# A minibinder on a helical patch of 5-formyltetrahydrofolate cyclo-ligase

The surface covered by this minibinder lay at the start of a helix in a bacterial 5-formyltetrahydrofolate cyclo-ligase. There, an exposed proline and phenylalanine formed a small hydrophobic patch among polar and charged side chains. All structures and binding effects described here were computed rather than measured, so they may be mistaken.

Target sequence: MCSKKEECRKNCLARRARLSPFQRKKKSEEICQKILNLPYWQRAKRVMLYVTYRNEVDTILLIQEALKTGKILILPKVEKKEIVPYRINSFPEDVAPGYKSILEPIAYRSQPWTGDMDIIIIPGCAFDFQGNRLGYGLGCYDRFLKKINPSVLKIGLTYEVCLVSCLPVEAYDETVDIIVTEKQVIKIKKHLS

Starting binder, 63 residues: MTKFERLFDAETRMVARDAREEAKKQYGEDATAAEAIKLVFRYFKDGADRVRYSRALLVLFAE

Computed backbone of the complex, before any changes:
């Protein structure tokens, strides 16, 4: 099981790495536009996003739109290998390079978020059509997702090339509710309200 | 080696070729360098990237 996960991760990261910077920018814009057109996003008041690491789907357009429309914007900070959510009020002013040079909330300029949220946007190396997600191997998102209210809408973002037919999964793996690629929106759970 | 291959690294060449192909999809098979450069400006906000990719497109379209 672990070696199957590592091989799948390696293969999907290789496929992702073959996308040029132009292709990543174009596809990320298409993904973000699909998110912006979701009624769930339009109604959401409190959203947690990730800040893009390396060649992940770029979330800058979602970050900018959330602030522009007055949503509460929550970003992750890694503390002792765990995700701690922080509310920020301005981007990029409230973030700085942190864990692995990923932009994270600046603790003295932002507030740990202890409230509820409507949506969490989730990164990963690969996703499948059952809503399974393969992360980078540290389990940070899997542990975090277990702690949040189960009613929070979990949306995974991926390029189509990292959407696979079947992922190796374990009993502790959390699924997402919706997957968005540049080509499609896949609703895993049909009773989303 | 072409001038395009001599002057630009692999990543810059990939971006230029992809921008040209996307311009052909949006503006037709006879799309111009200017139309492809417009797409570079849409997707890349960094000035150094814009200069680098635009120069590559001008060379690519001159071949």
């Amino acid at each position: 099981m672990c070696s199957k996960k590592e091989e799948c991760r390696k293969n999907c990261l290789a496929r992702r790495a073959r996308l040029s910077p132009f292709q990543r920018k174009k596809k990320s814009e298409e993904i973000c536009q699909k998110i912006l057109n979701l009624p769930y996003w339009q109604r959401a008041k409190r959203v947690m996003l990730y800040v893009t690491y390396r060649n992940e789907v770029d979330t800058i357009l979602l970050i900018q739109e959330a602030l522009k429309t007055g949503k509460i914007l929550i970003l992750p900070k890694v503390e002792k290998k765990e995700i701690v959510p922080y509310r920020i009020n301005s981007f990029p002013e409230d973030v700085a390079p942190g864990y692995k040079s990923i932009l994270e909330p600046i603790a003295y300029r932002s507030q740990p978020w202890t409230g509820d949220m409507d949506i969490i946007i989730i990164p990963g190396c690969a996703f499948d059509f059952q809503g399974n997600r393969l992360g980078y191997g540290l389990g940070c998102y899997d542990r975090f997702l277990k702690k949040i209210n189960p009613s929070v809408l979990k949306i995974g973002l991926t390029y189509e090339v990292c959407l696979v037919s079947c992922l190796p999964v374990e009993a502790y793996d959390e699924t997402v509710d919706i997957i968005v690629t540049e080509k499609q929106v896949i609703k895993i759970k049909k009773h989303l309200s | 080696m072409t001038k395009f291959e001599r002057l630009f690294d692999a990543e810059t060449r990939m971006v230029a070729r992809d921008a040209r192909e996307e311009a052909k999809k949006q503006y037709g098979e006879d799309a111009t360098a200017a139309e492809a450069i417009k797409l570079v400006f849409r997707y890349f906000k960094d000035g150094a990237d814009r200069v680098r990719y635009s120069r590559a497109l001008l060379v690519l379209f001159a071949e």

The target's F22 sat in the middle of the interface, surrounded by the binder's V15, D18, A19 and E22 from helix 2, L39 and Y43 from helix 3, and F44 from the following loop. On one side, binder E11 and M14 rested against target P21 and S20, respectively. On the other, binder E22 and R42 formed salt bridges with target K26 and E29.

Each variant was made from the parent sequence, meaning the best design up to that point, and compared with it.

## Around the target's S20, P21 and F22

The first variant, D18F/Y43D/F44Q, greatly reduced predicted binding. In the parent, binder D18 had hydrogen-bonded to target S20, while binder Y43 and F44 lay against target F22 and K25. The variant could not be placed reliably on the target. It had lost a hydrogen-bond acceptor and both aromatic rings, any of which might have mattered.

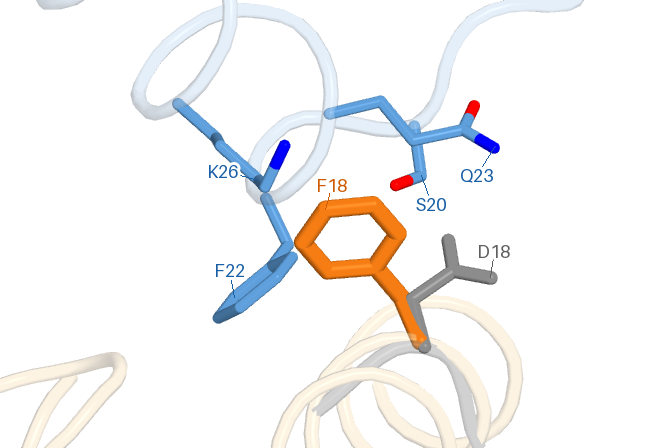
D18F, with the variant laid onto the parent's pose, showing the old side chain in gray, the new one in orange and target S20, F22, Q23 and K26 in blue. Here and below, any dashes link polar atoms that lie close in one sampled model; the text follows the consensus of the predictions, so the two can differ.

With E11K/V15Q/E22D, predicted binding was reduced. The original side chains had between them covered target P21, F22 and K26. The binder now adopted a different pose, in which none of the replacements kept a stable contact. A polar glutamine may have suited the hydrophobic patch poorly, although the charge reversal and the shortened acid could also have contributed.

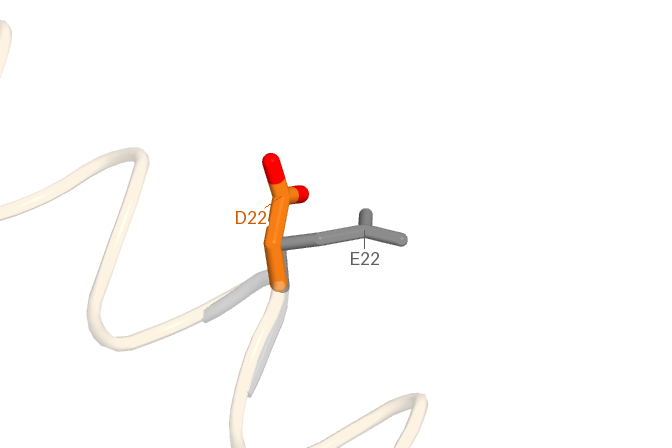
E22D, with the old binder laid onto the new pose and no target residue near enough to draw.

E11Q/V15L reduced predicted binding sharply. Binder E11 had touched target P21, and binder V15 had fitted against both P21 and F22, but no dependable pose emerged after the change. Leucine is hydrophobic like valine but reaches farther, so crowding was one possible cause, and the lost negative charge was another.

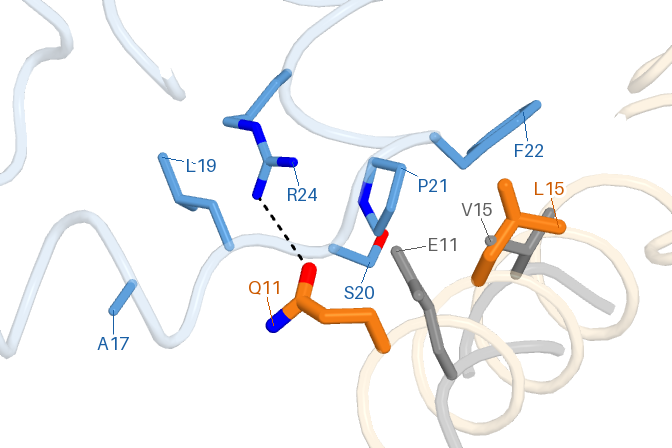
V15L and E11Q beside target A17, L19, S20, P21, F22 and R24.

Predicted binding also fell steeply for V15I/D18S. Besides its hydrogen bond to target S20, binder D18 had leaned on target F22 and Q23. Serine can hydrogen-bond too, but it may have been too short to do so here, while isoleucine added bulk beside target P21. The variant's placement was too uncertain to tell these explanations apart.

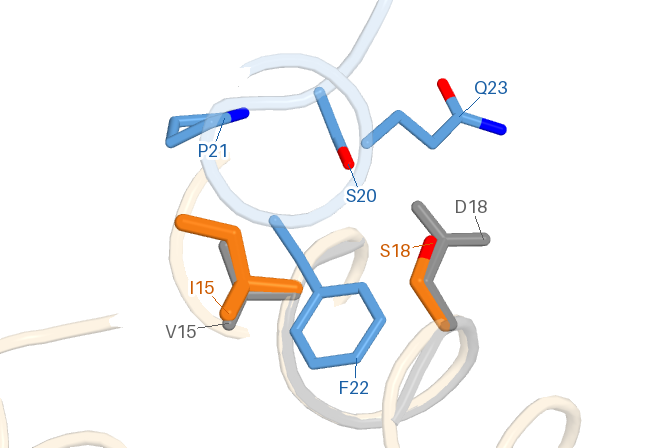
D18S and V15I overlaid on the parent's pose, with target S20, P21, F22 and Q23.

## Between the target's F22 and its neighboring lysines

E22L/L39F/R42L brought a large reduction in predicted binding. Binder E22 and R42 had paired with target K26 and E29, and binder L39 had touched target F22. Leucines cannot form those salt bridges, and a phenylalanine at binder position 39 may have taken space needed by the target's ring. This more hydrophobic face found no convincing fit.

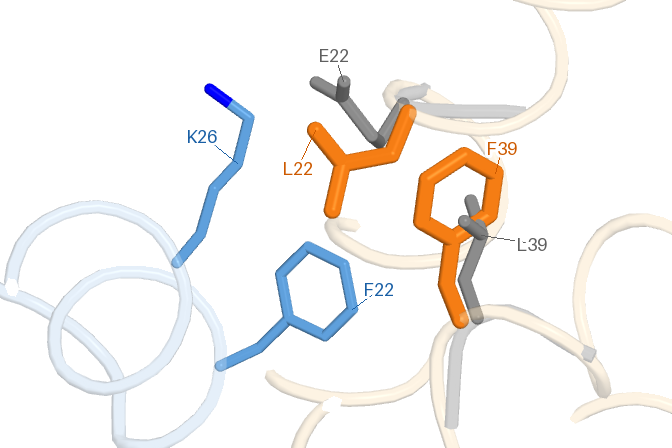
E22L and L39F overlaid on the parent's pose, with target F22 and K26.

For V15E/F44Y, predicted binding was much reduced. Both original residues had sat against target P21 and F22, with binder F44 also reaching target K25, whereas the variant's position was unresolved. Burying a glutamate against nonpolar rings is usually costly, which made V15E a plausible cause. The extra hydroxyl of tyrosine was not tested alone.

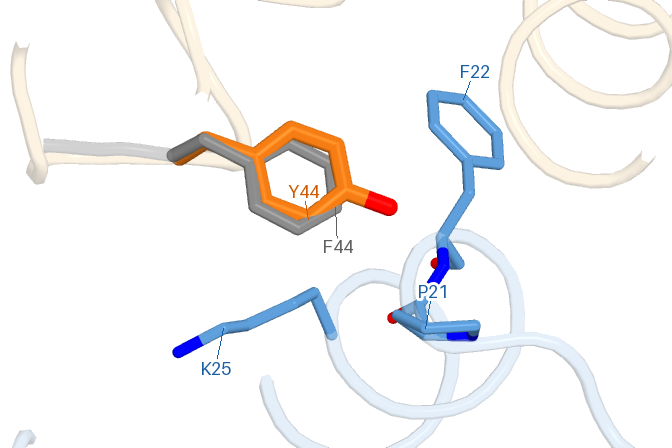
F44Y overlaid on the parent's pose, with target P21, F22 and K25.

The combination E11M/V15I/E22Q strongly reduced predicted binding. Glutamine kept roughly the shape of binder E22 but lacked the charge that had paired with target K26. The other mutations reshaped the surface facing target P21. With no trustworthy pose to inspect, the loss could have come from either end of the interface.

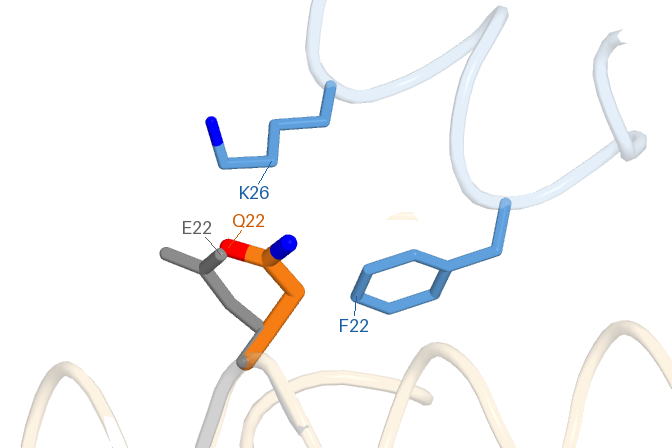
E22Q overlaid on the parent's pose, with target F22 and K26.

E11Y/D18V/E22M left predicted binding far below that of the parent sequence. Acidic residues along binder helix 2 gave way to largely nonpolar ones, removing the groups that had bonded to target S20 and K26, and no clear binding arrangement remained. Added hydrophobic surface apparently did not make up for those polar partnerships.

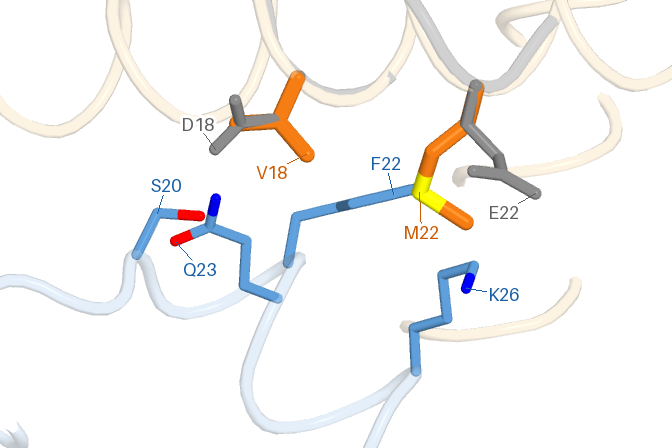
D18V and E22M overlaid on the parent's pose, with target S20, F22, Q23 and K26.

## The helix 3 side of the interface and its flanking loops

D30N/D49E improved predicted binding. Binder position 30 lay in the loop before helix 3 and position 49 in helix 4, and neither had a lasting contact with the target before or after mutation. The contacts therefore did not explain the gain, though glutamate generally suits a helix better than aspartate and might have steadied the fold. Both mutations were carried into the new parent sequence.

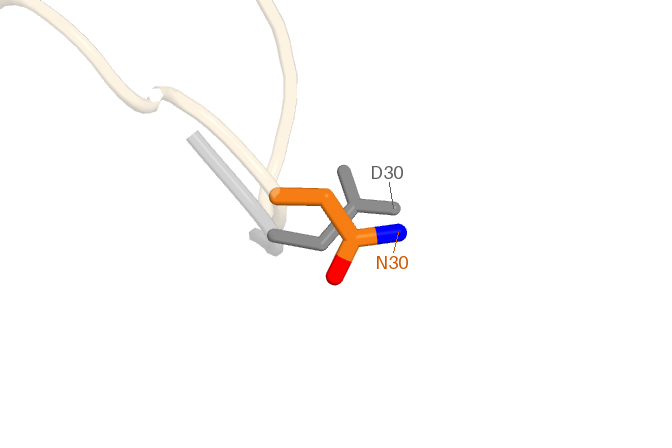
D30N, with no target residue near enough to draw.

On that background, E11P/V15I/Y43H reduced predicted binding severely. Binder Y43 had stretched across target F22, K25, K26 and E29, a surface that the smaller histidine would probably cover less well. Proline could also have distorted binder helix 2 near target P21, and isoleucine again enlarged position 15. The variant had no reliable pose in which to check these ideas.

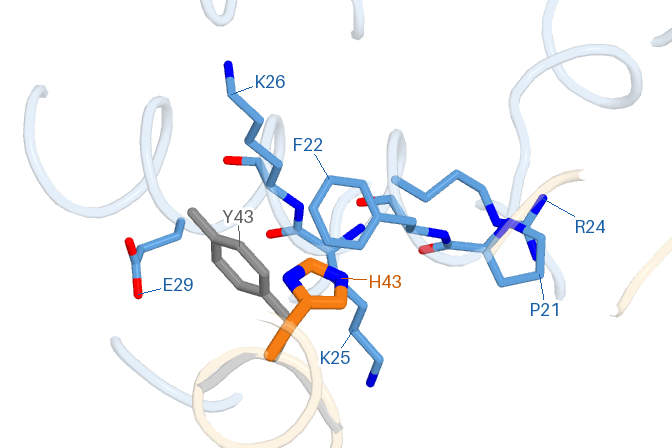
Y43H overlaid on the parent's pose, with target P21, F22, R24, K25, K26 and E29.

Predicted binding was greatly reduced by E22D/R42N. Binder D22 still lay against target F22 and K26, and even formed a salt bridge to K26 that E22 lacked in the model of this parent. Binder N42, however, only grazed target E29, where the long, positive arginine had made a salt bridge. That lost pairing seemed the likelier cause, although the two mutations were not separated.

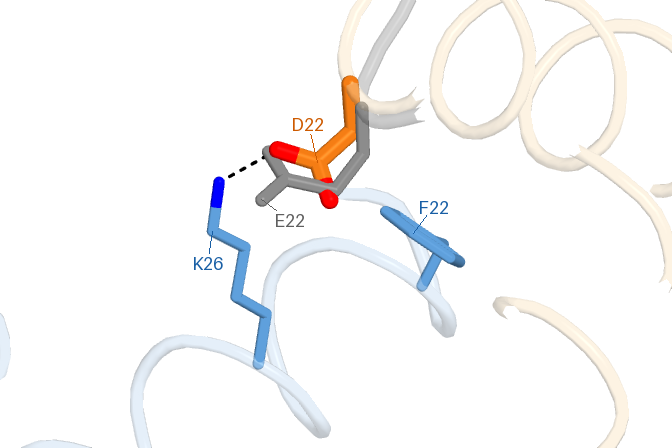
E22D beside target F22 and K26.

E11L/F44V produced a steep drop in predicted binding. Both parent residues had touched target P21, and the ring of binder F44 had also covered target F22 and K25. The replacements were hydrophobic, yet the variant could not be docked with any certainty. This suggested that size, shape or charge mattered here, beyond simply offering a nonpolar side chain.

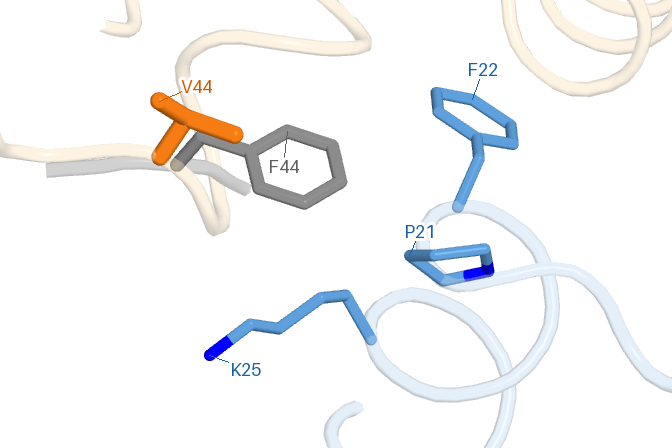
F44V overlaid on the parent's pose, with target P21, F22 and K25.

## The helices behind and along the binding face

With R52K/L58A, predicted binding improved. Both mutations were in binder helix 4, one keeping a positive charge and the other trimming a hydrophobic side chain. Neither the old nor the new residues engaged the target consistently, so the contacts offered no reason for the result. This variant became the parent sequence.

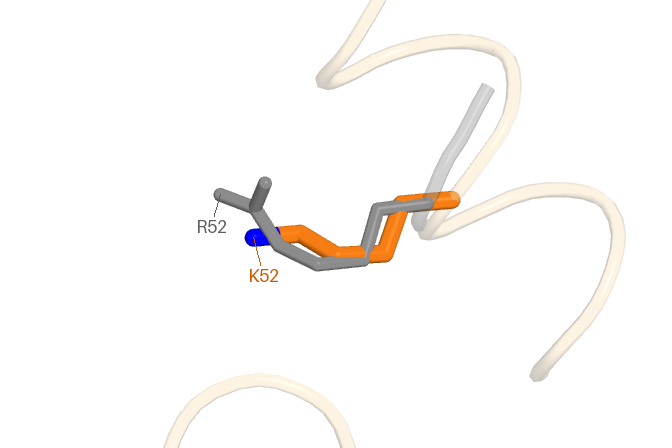
R52K, with no target residue close enough to appear.

Adding A34E/K45S/G47P improved predicted binding further. These binder positions, in helix 3, the next loop and helix 4, made no persistent target contact in either form. Proline is often well suited to the start of a helix and might have stiffened the region just after binder F44, but its effect was not isolated. All three mutations joined the parent sequence.

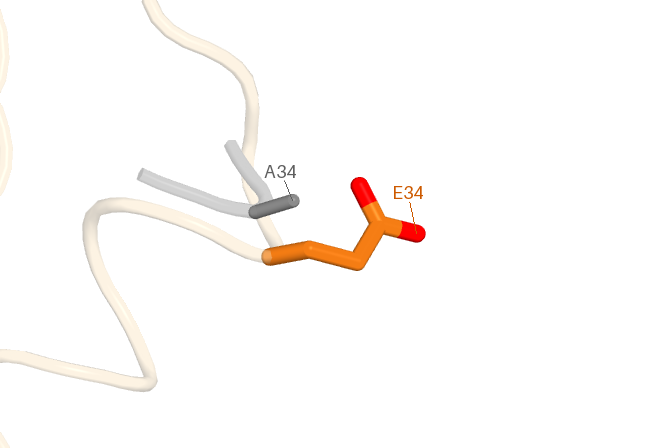
A34E, with no target residue within drawing distance.

E35D/A62S left predicted binding essentially unchanged. Binder position 35 in helix 3 and position 62 in helix 4 had no stable contact with the target before or after, consistent with these modest substitutions having little net effect. The parent sequence was kept without them.

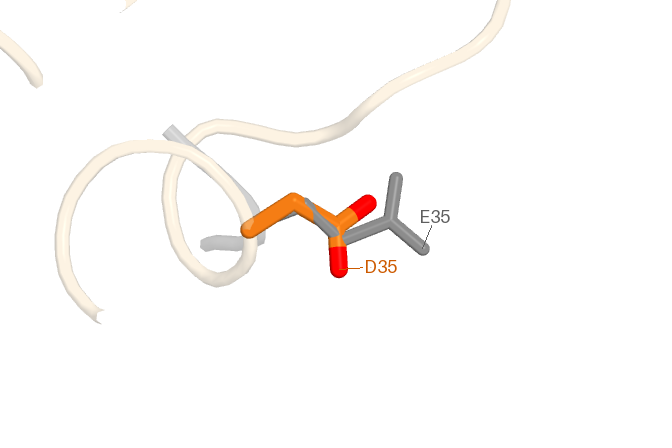
E35D, with no target residue near enough to show.

For E11I/A19V/R42N, predicted binding was heavily reduced. The small binder A19 had sat directly against target F22, where valine may not have had room. The variant also gave up the arginine that paired with target E29 and changed the side chain beside target P21. No credible pose remained to show which change mattered most.

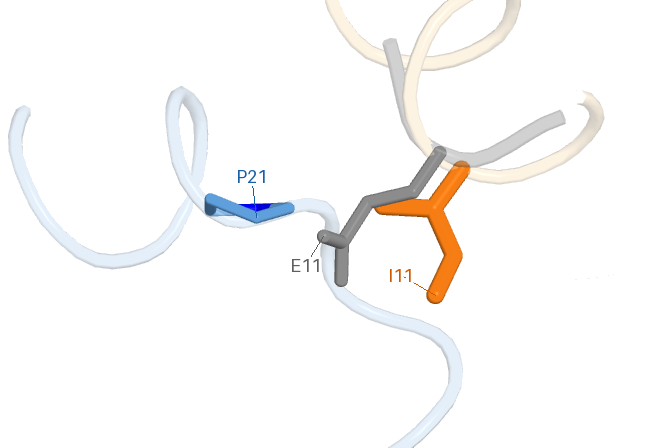
E11I beside target P21.

## The whole interface

The best design combined D30N/A34E/K45S/G47P/D49E/R52K/L58A, and its predicted binding was greatly improved over the start. Its interface was modelled with confidence and retained the same residues and contacts as the starting binder.

Final binder sequence: MTKFERLFDAETRMVARDAREEAKKQYGENATAEEAIKLVFRYFSDPAERVKYSRALAVLFAE

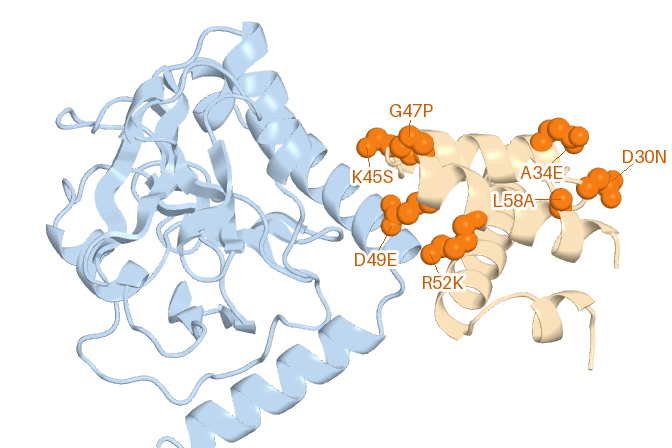
The whole final complex, with the target in pale blue, the binder in pale orange and side chains that differ from the start as orange spheres.

The predictions favored a close-fitting hydrophobic cradle for the target's P21 and F22. On the binder, that meant a compact valine at 15, a small alanine at 19, leucine at 39, and the aromatic Y43 and F44, which also reached target K25. Around the cradle they favored matched polar partners: binder D18 for target S20, an acid at binder position 22 for target K26, and the long, positive binder R42 for target E29. Binder E11 and M14 completed the rim, although M14 was never varied.

The changes to avoid, by these predictions, were enlarging the small cradle residues or making them polar, shrinking the aromatics, and trading the charged rim for hydrophobic side chains. Because mutations always came in groups, each of these preferences remained an inference. Still, every variant that altered a contacting residue reduced predicted binding, and every predicted gain came from keeping that face intact while changing the helices and loops around it.